Student: The target is a type II secretion system protein GspE N-terminal domain-containing protein from unclassified Elusimicrobiota, and the starting design is a 70-residue minibinder.

Target: MTGEEKQLTDILIKAGKLDAGQVEQARLYTLQNSCRIAQALIRLSYVTDEDVAVAVSKIHKVPYASLKNNLLDPELGQGLEKLVDFEFARDNLIVPLFVEERQFQVAMVHPTNYLVREAVRVRSGCAVEALVGTEAEIVLTIAKLYQGGQTF

Starting design: PAYLQFFRLFLHQVRKAEKEPDYKAAALEVYNYYYAEMKDIFKDDSEETKRQVDALLAEAETKVNAVKGQ

Structure prediction before any mutation:
């Protein structure tokens, strides 16, 4: 496991979401399925995707955006769909939220994907400020923003 | 600094609630998230960072109390 993956499992253990035995089972799963520890933990149902996203928020000091906390709410009427087109949003699992004072708030399943952030910065001319959200809620929010977006 | 992004998200919701009362509940939910997470995420940062976070939390409390009173 990487240093970041160790941070992830430690945070989840401290939060009472995971124990050391489950971490070991998830590590064995990664060897058999060629995946990362976070994917294994979710696939084995030891933690939820929300649990992982909240832990990522703490590790990288990015806000956690969800439907419940009302941070996963694109501002209509700003032309967000022109700054990030549907295919780019779908393929990179991001959703634009708003631009204010040249700061572009973008929810991402992978907020440390700096290539994606740079692409959005170049196209928008705005500094990108990433939030983390779950894939499930980001996919739903993409569909809402792009109004019946094509197939996912 | 990373803590300014959190405050910008909070201010965005306050501005919406000031214009349209239908956003009052959303602003309160963002405030609840902002307060809890700011204290936790930045607890091990420099004393200067913690002072800035505390100042922003105090400002946020004033703003959310104004929203509650409307």
């Amino acid at each position: 496991m990487t240093g970041e993956e160790k941070q992830l499992t430690d945070i989840l253990i401290k939060a009472g979401k995971l124990d050391a035995g489950q971490v070991e089972q998830a590590r064995l799963y990664t060897l058999q399925n060629s995946c990362r520890i976070a994917q294994a933990l979710i696939r084995l149902s030891y933690v939820t995707d929300e649990d992982v996203a909240v832990a990522v928020s703490k590790i990288h000091k990015v806000p956690y955006a969800s439907l419940k906390n009302n941070l996963l709410d694109p501002e209509l009427g700003q032309g967000l769909e022109k700054l990030v087109d549907f295919e780019f949003a779908r393929d990179n699992l991001i959703v634009p939220l708003f631009v204010e004072e040249r700061q572009f708030q973008v929810a991402m399943v992978h907020p440390t994907n700096y290539l994606v952030r740079e692409a959005v910065r170049v196209r928008s001319g705005c500094a990108v400020e990433a939030l983390v959200g779950t894939e499930a809620e980001i996919v739903l929010t993409i569909a809402k923003l792009y109004q019946g977006g094509q197939t996912f | 600094p990373a803590y300014l992004q959190f405050f910008r998200l909070f201010l965005h919701q306050v501005r919406k609630a000031e214009k349209e009362p239908d956003y009052k509940a959303a602003a309160l939910e963002v405030y609840n998230y902002y307060y809890a997470e700011m204290k936790d995420i930045f607890k091990d940062d420099s004393e200067e960072t913690k002072r800035q976070v505390d100042a922003l939390l105090a400002e946020a409390e004033t703003k959310v109390n104004a929203v509650k009173g409307q």

How does the design sit on the target?

Tutor: Every structure and binding effect here is computed, not measured. Binder helix 1 supplies much of the interface. Its F6 and L9 lie on a largely nonpolar patch around target P63, Q5 and H12 make hydrogen bonds, and R8, R15 and K16 pair with target E129, E100 and D73. Helix 2 and the following loop reach the target around N70, K58 and K61. Each round modifies the parent sequence, meaning the best design so far.

Student: Binder F6 rests against target K61, V62 and P63. Would F6->Q be expected to raise or lower binding?

Tutor: Lower it sharply, most likely. Glutamine keeps only the P63 contact, and helix 2 loses some packing too. This stretch of target loop probably needs a broad ring to cover it.

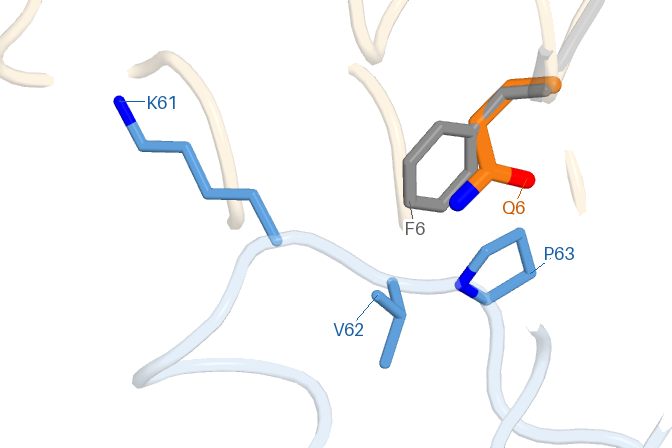
Binder F6->Q is shown with the old side chain gray, the new one orange, and target K61, V62 and P63 blue. Here and below, any dashes link polar atoms that lie close in one sampled model; the discussion ignores those that don't recur across predictions.

Student: Binder H12, in helix 1, hydrogen-bonds to target E75 and leans on F98. Does H12->Y tend to improve or spoil binding?

Tutor: It is predicted to improve it, and Y12 enters the parent sequence. Tyrosine keeps both contacts, while binder Q13 gains a hydrogen bond to the target's N69 backbone and contact with L71. Binder A26 and V30 lose their target contacts. The larger ring may seat helix 1 more favorably.

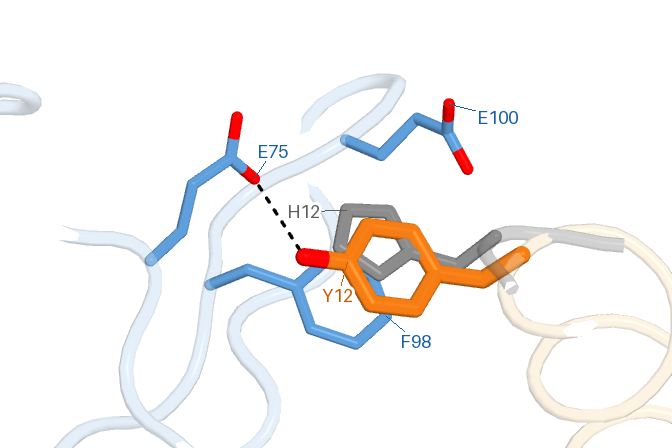
Binder H12->Y is shown with target E75, F98 and E100.

Student: Binder Q5 touches target P63 and E129 and hydrogen-bonds to Q105 and the backbone of E129 and A130. Binder L9 nestles among target P63, L71, F98, Q105 and L131. With Q5->E/L9->I, does the binder hold on any differently?

Tutor: Yes, its predicted hold is far weaker. E5 loses those hydrogen bonds and brings negative charge near target E129, while I9 no longer reaches P63. Either substitution could be responsible.

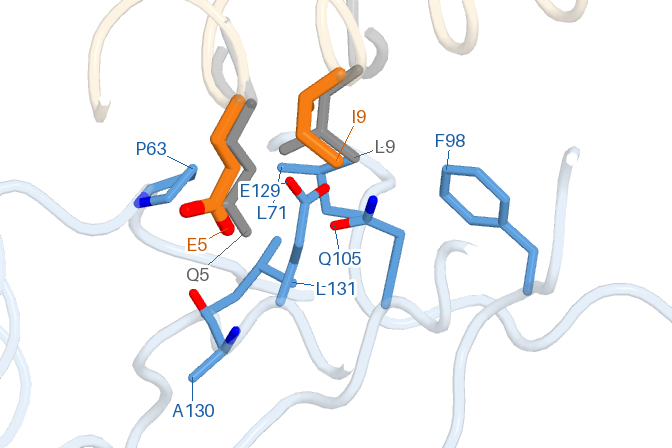
Binder Q5->E/L9->I is shown with target P63, L71, F98, Q105 and E129.

Student: Binder Y12 contacts target E75 and F98, while K50 in helix 3 has no lasting target contact. Would Y12->H/K50->L raise or lower binding?

Tutor: Lower it, the predictions say. Histidine keeps both partners and L50 has none, but binder Q13 loses its contacts as A26 and V30 regain theirs. This reverses the second round, so losing tyrosine is probably explanation enough.

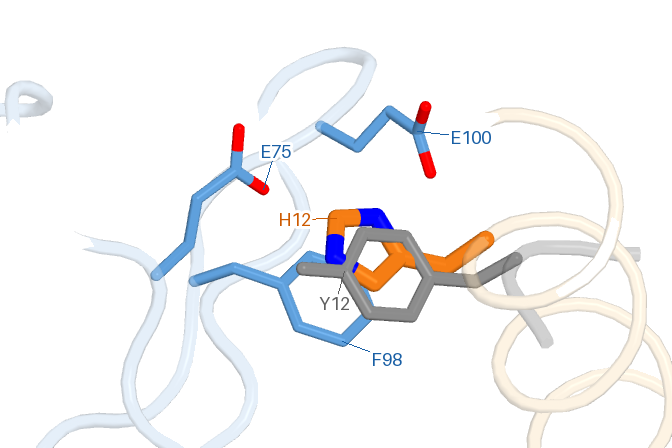
Binder Y12->H is shown with target E75, F98 and E100.

Student: Does F6->L, replacing the binder's ring against target K61, V62 and P63, tend to improve or spoil binding?

Tutor: It is expected to spoil it badly. Leucine reaches only P63. Binder Y12 also loses its bond to target E75, D40 its salt bridge to K58, and F42 its contact with K61. Being hydrophobic is apparently not enough here.

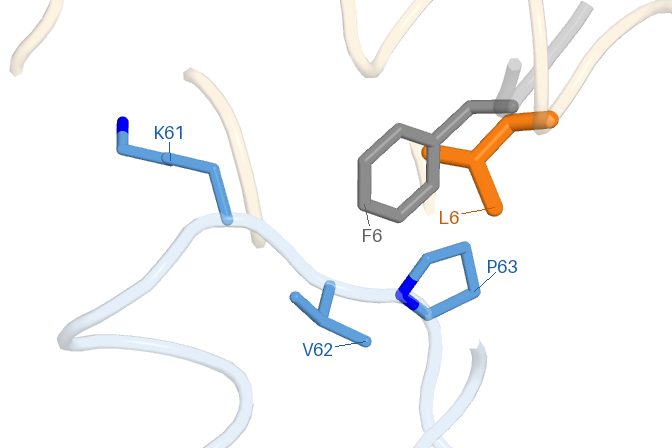
Binder F6->L is shown with target K61, V62 and P63.

Student: Binder Y12 engages target E75 and F98, and E37 in helix 2 just grazes target P63 and Y64. Does Y12->E/E37->D change the hold?

Tutor: Yes, the modelled hold weakens greatly. E12 loses both contacts and sits near the negative charges of target E75 and E100, while D37 only brushes Y64. Repulsion is a plausible cause, though this round doesn't separate the substitutions.

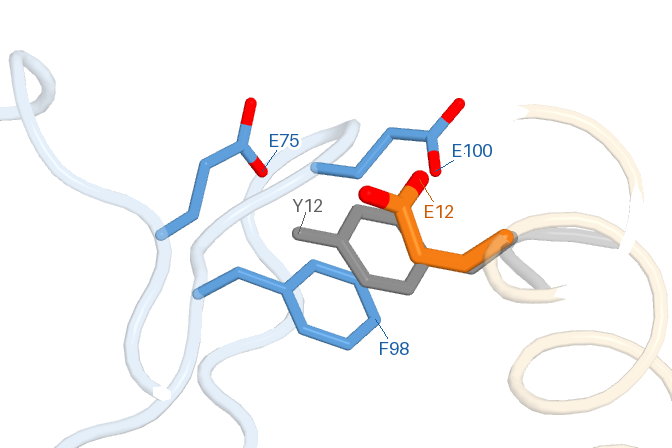
Binder Y12->E is shown with target E75, F98 and E100.

Student: Binder R8 lies against target Q103 and forms a salt bridge with E129, while F6 covers target K61 through P63. Would F6->L/R8->W raise or lower binding?

Tutor: Predicted binding falls steeply. No reliable bound arrangement emerges, so there are no contacts to interpret. F6->L is already very costly alone, which leaves tryptophan's effect unknown.

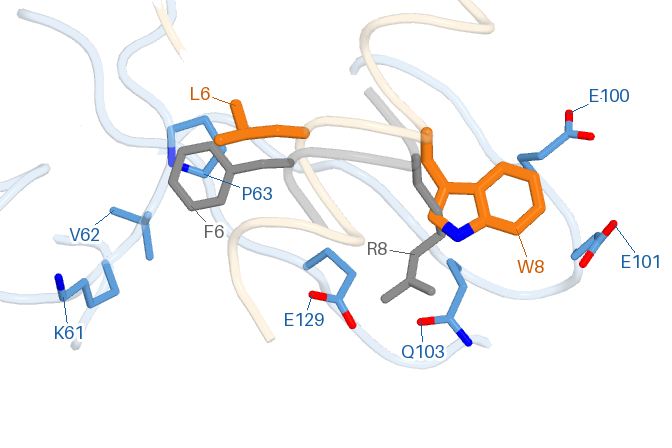
Binder F6->L/R8->W is shown with target K61, V62, P63, Q103 and E129.

Student: Binder Q5 bonds to target Q105 and the E129 and A130 backbone. Does Q5->T improve or spoil binding?

Tutor: It is predicted to spoil it severely. Threonine still touches target P63 and E129 and hydrogen-bonds to E129, but it seems too short to reach Q105 and A130.

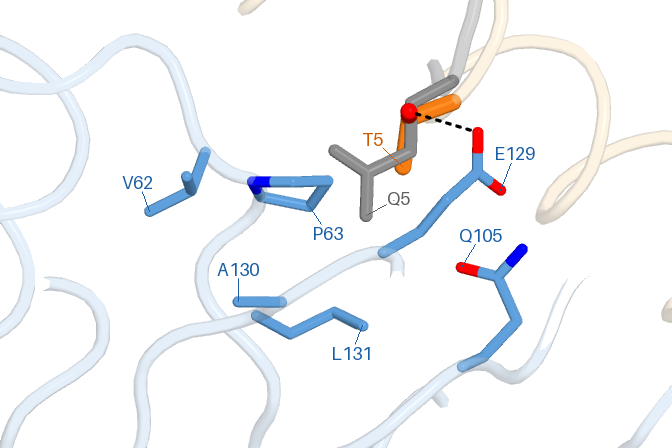
Binder Q5->T is shown with target P63, Q105, E129 and A130.

Student: Q5->F/D45->P replaces that same hydrogen-bonding glutamine, plus a binder loop aspartate paired with target K61. Does the binder hold on differently?

Tutor: Yes, it is expected to hold far less well, and its placement on the target is uncertain. Phenylalanine cannot make glutamine's hydrogen bonds, and proline removes a charge and constrains the loop, so either might matter.

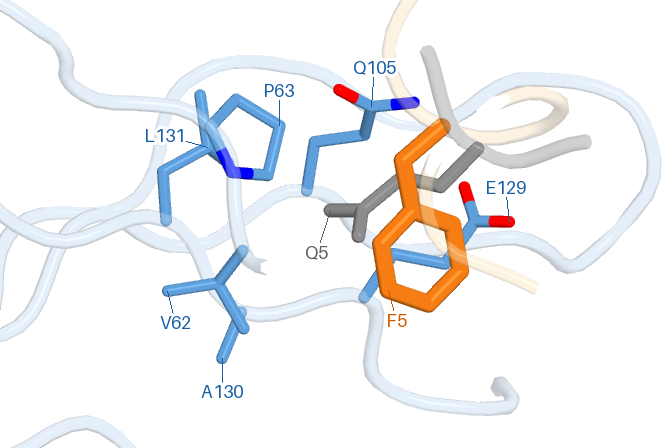
Binder Q5->F is shown with target P63, Q105, E129 and A130.

Student: Binder L9 sits among target P63, L71, F98, Q105 and L131. Would L9->R be expected to raise or lower binding?

Tutor: Lower it, most likely. Arginine keeps only P63 and L71, and binder Y12 loses its bond to target E75. A charged tip probably suits this mostly nonpolar patch poorly.

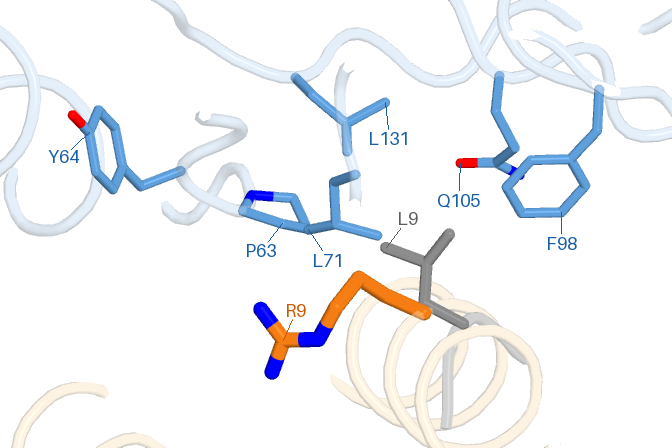
Binder L9->R is shown with target P63, L71, F98, Q105 and L131.

Student: With binder Y12 on target E75 and F98, and binder D45 paired with target K61, does Y12->H/D45->E improve or spoil binding?

Tutor: It tends to spoil it in the predictions. H12 adds a hydrogen bond to target E100, and E45 keeps the salt bridge while also resting against K61. Yet binder Q13 again loses target N69 and L71. The additions apparently don't make up for losing tyrosine.

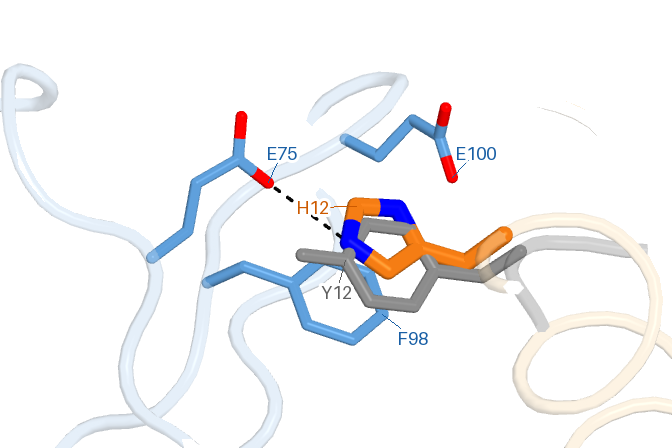
Binder Y12->H is shown with target E75, F98 and E100.

Student: If we swap in Q5->K, where the binder bonds to target Q105, E129 and A130, does the hold change?

Tutor: Yes, it is predicted to loosen. Lysine touches only E129, with no hydrogen bonds, while binder A2 gains contact with target K61. Positive charge near E129 may explain why it costs less than threonine, although no salt bridge appears.

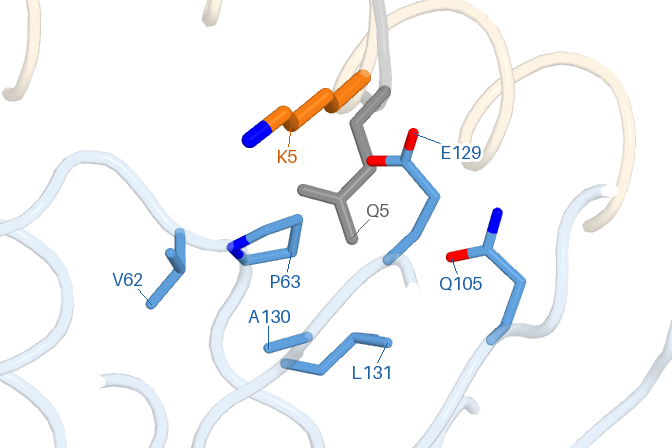
Binder Q5->K is shown with target P63, Q105, E129 and A130.

Student: Binder F6 covers target K61, V62 and P63, while the binder's own T62, in helix 3, has no stable target contact. Would F6->Y/T62->I raise or lower binding?

Tutor: Raise it, by prediction, and both substitutions join Y12 in the parent sequence. Y6 keeps a ring against target K61 and P63 and adds a hydrogen bond to the V62 backbone. That bond is a plausible cause, but neither substitution is tested alone. Binder I62 makes no lasting target contact, yet could affect the binder's fold.

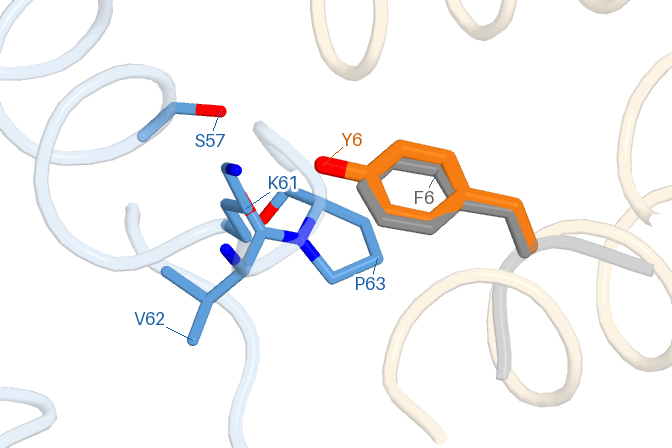
Binder F6->Y is shown with target S57, K61, V62 and P63.

Student: Binder R8 touches target Q103 and pairs with E129. Does R8->Y improve or spoil binding?

Tutor: It is expected to spoil it badly. Tyrosine loses both partners and merely skims target E101, and helix 2 gives up some contacts as well. The missing salt bridge probably accounts for much of the drop.

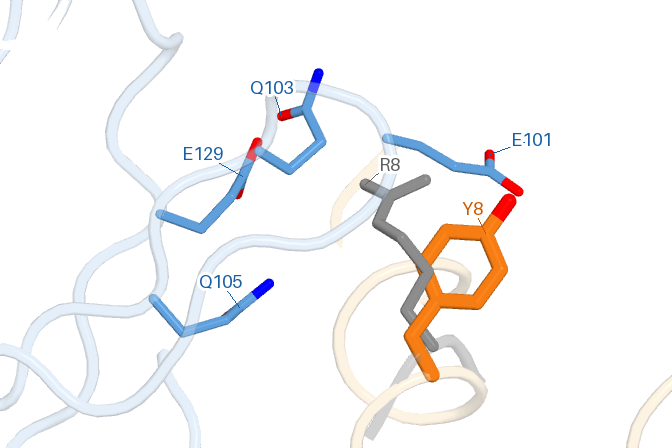
Binder R8->Y is shown with target E101, Q103 and E129.

Student: In this parent sequence, Q5 touches target P63 and E129 and bonds to Q105 and the A130 backbone. Does Q5->S change the hold?

Tutor: Yes, the computed hold is much weaker. Serine makes only a hydrogen bond to target E129. As with threonine, polarity without reach seems insufficient.

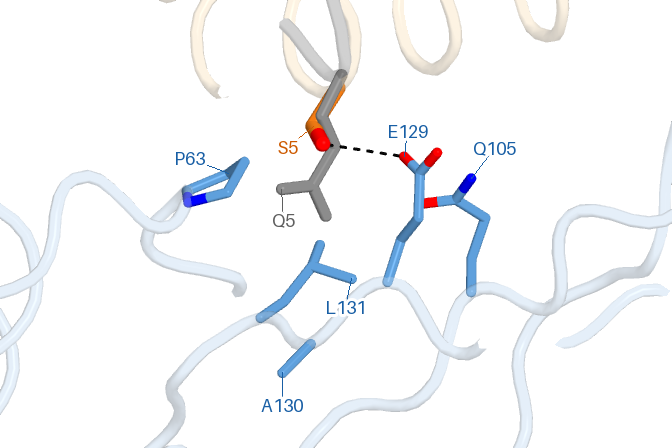
Binder Q5->S is shown with target P63, Q105, E129 and A130.

Student: Starting from those same glutamine contacts, would Q5->L be expected to raise or lower binding?

Tutor: Lower it greatly, most likely. Leucine still lies against target P63 and E129 but makes no hydrogen bonds, and binder R8, L9 and Q13 each lose some contact. Similar bulk apparently cannot replace the amide.

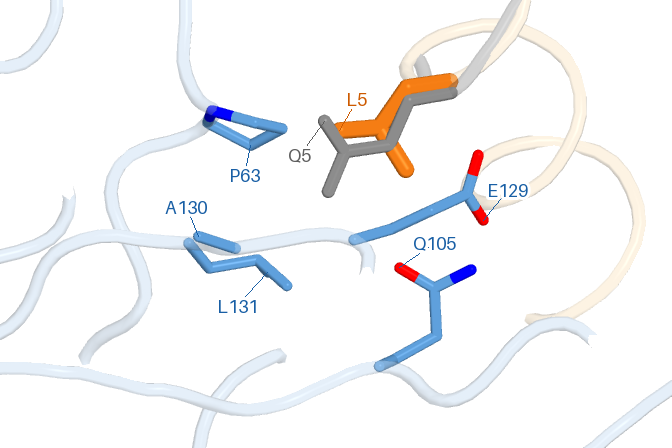
Binder Q5->L is shown with target P63, Q105, E129 and A130.

Student: Binder Q13, in helix 1, bonds to the target's N69 backbone and touches L71. Does Q13->M improve or spoil binding?

Tutor: It is predicted to spoil it. Methionine loses both contacts and only grazes target N70, while helix 2 trades some contacts for others. The backbone hydrogen bond likely helps position the binder.

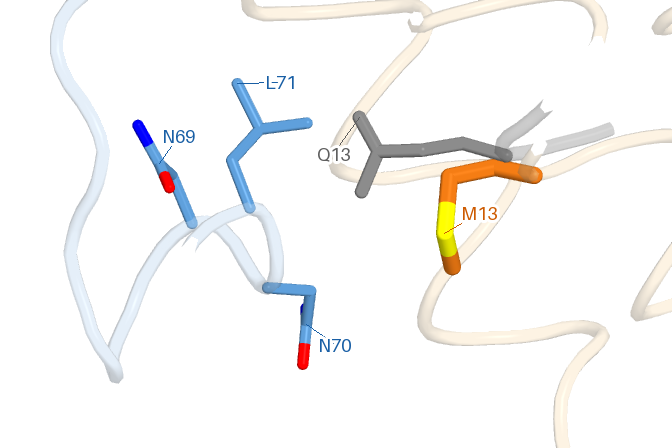
Binder Q13->M is shown with target N69, N70 and L71.

Student: Which design comes out best overall?

Tutor: The one carrying F6->Y/H12->Y/T62->I. It is predicted to bind better than the starting design, and its interface is modelled with confidence.

Final design: PAYLQYFRLFLYQVRKAEKEPDYKAAALEVYNYYYAEMKDIFKDDSEETKRQVDALLAEAEIKVNAVKGQ

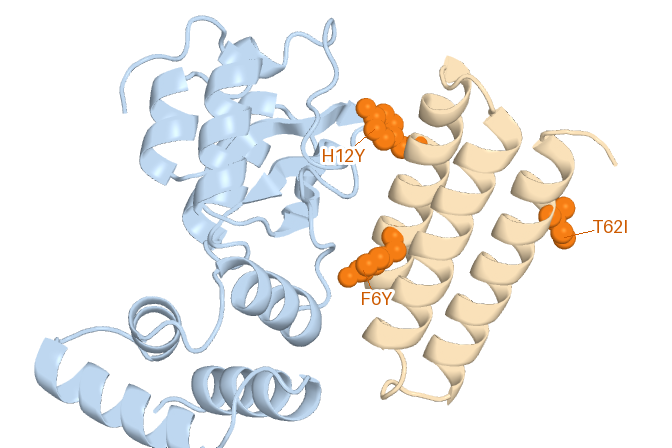
The final complex shows the target in pale blue and the binder in pale orange, with the F6->Y/H12->Y/T62->I side chains as orange spheres.

Student: What does this target want from a binder?

Tutor: The predictions favor an interface built on helix 1. Binder position 5 needs glutamine's length and amide to reach target Q105 and the A130 backbone. Position 6 favors an aromatic ring over target K61 and P63, with tyrosine doing best, though only tested alongside I62. Arginine at 8 pairs with target E129, and leucine at 9 fits the nonpolar patch. Tyrosine at 12 meets target E75 and F98, and glutamine at 13 bonds to the target's N69 backbone.

Around these, binder R15 and K16 face acidic target residues, and D40 and D45 face lysines, though none is tested alone. The predictions argue against replacing either glutamine, removing the ring at 6 or the positive charge at 8, putting a charge at 9, and probably placing acidic side chains beside target E75, E100 or E129.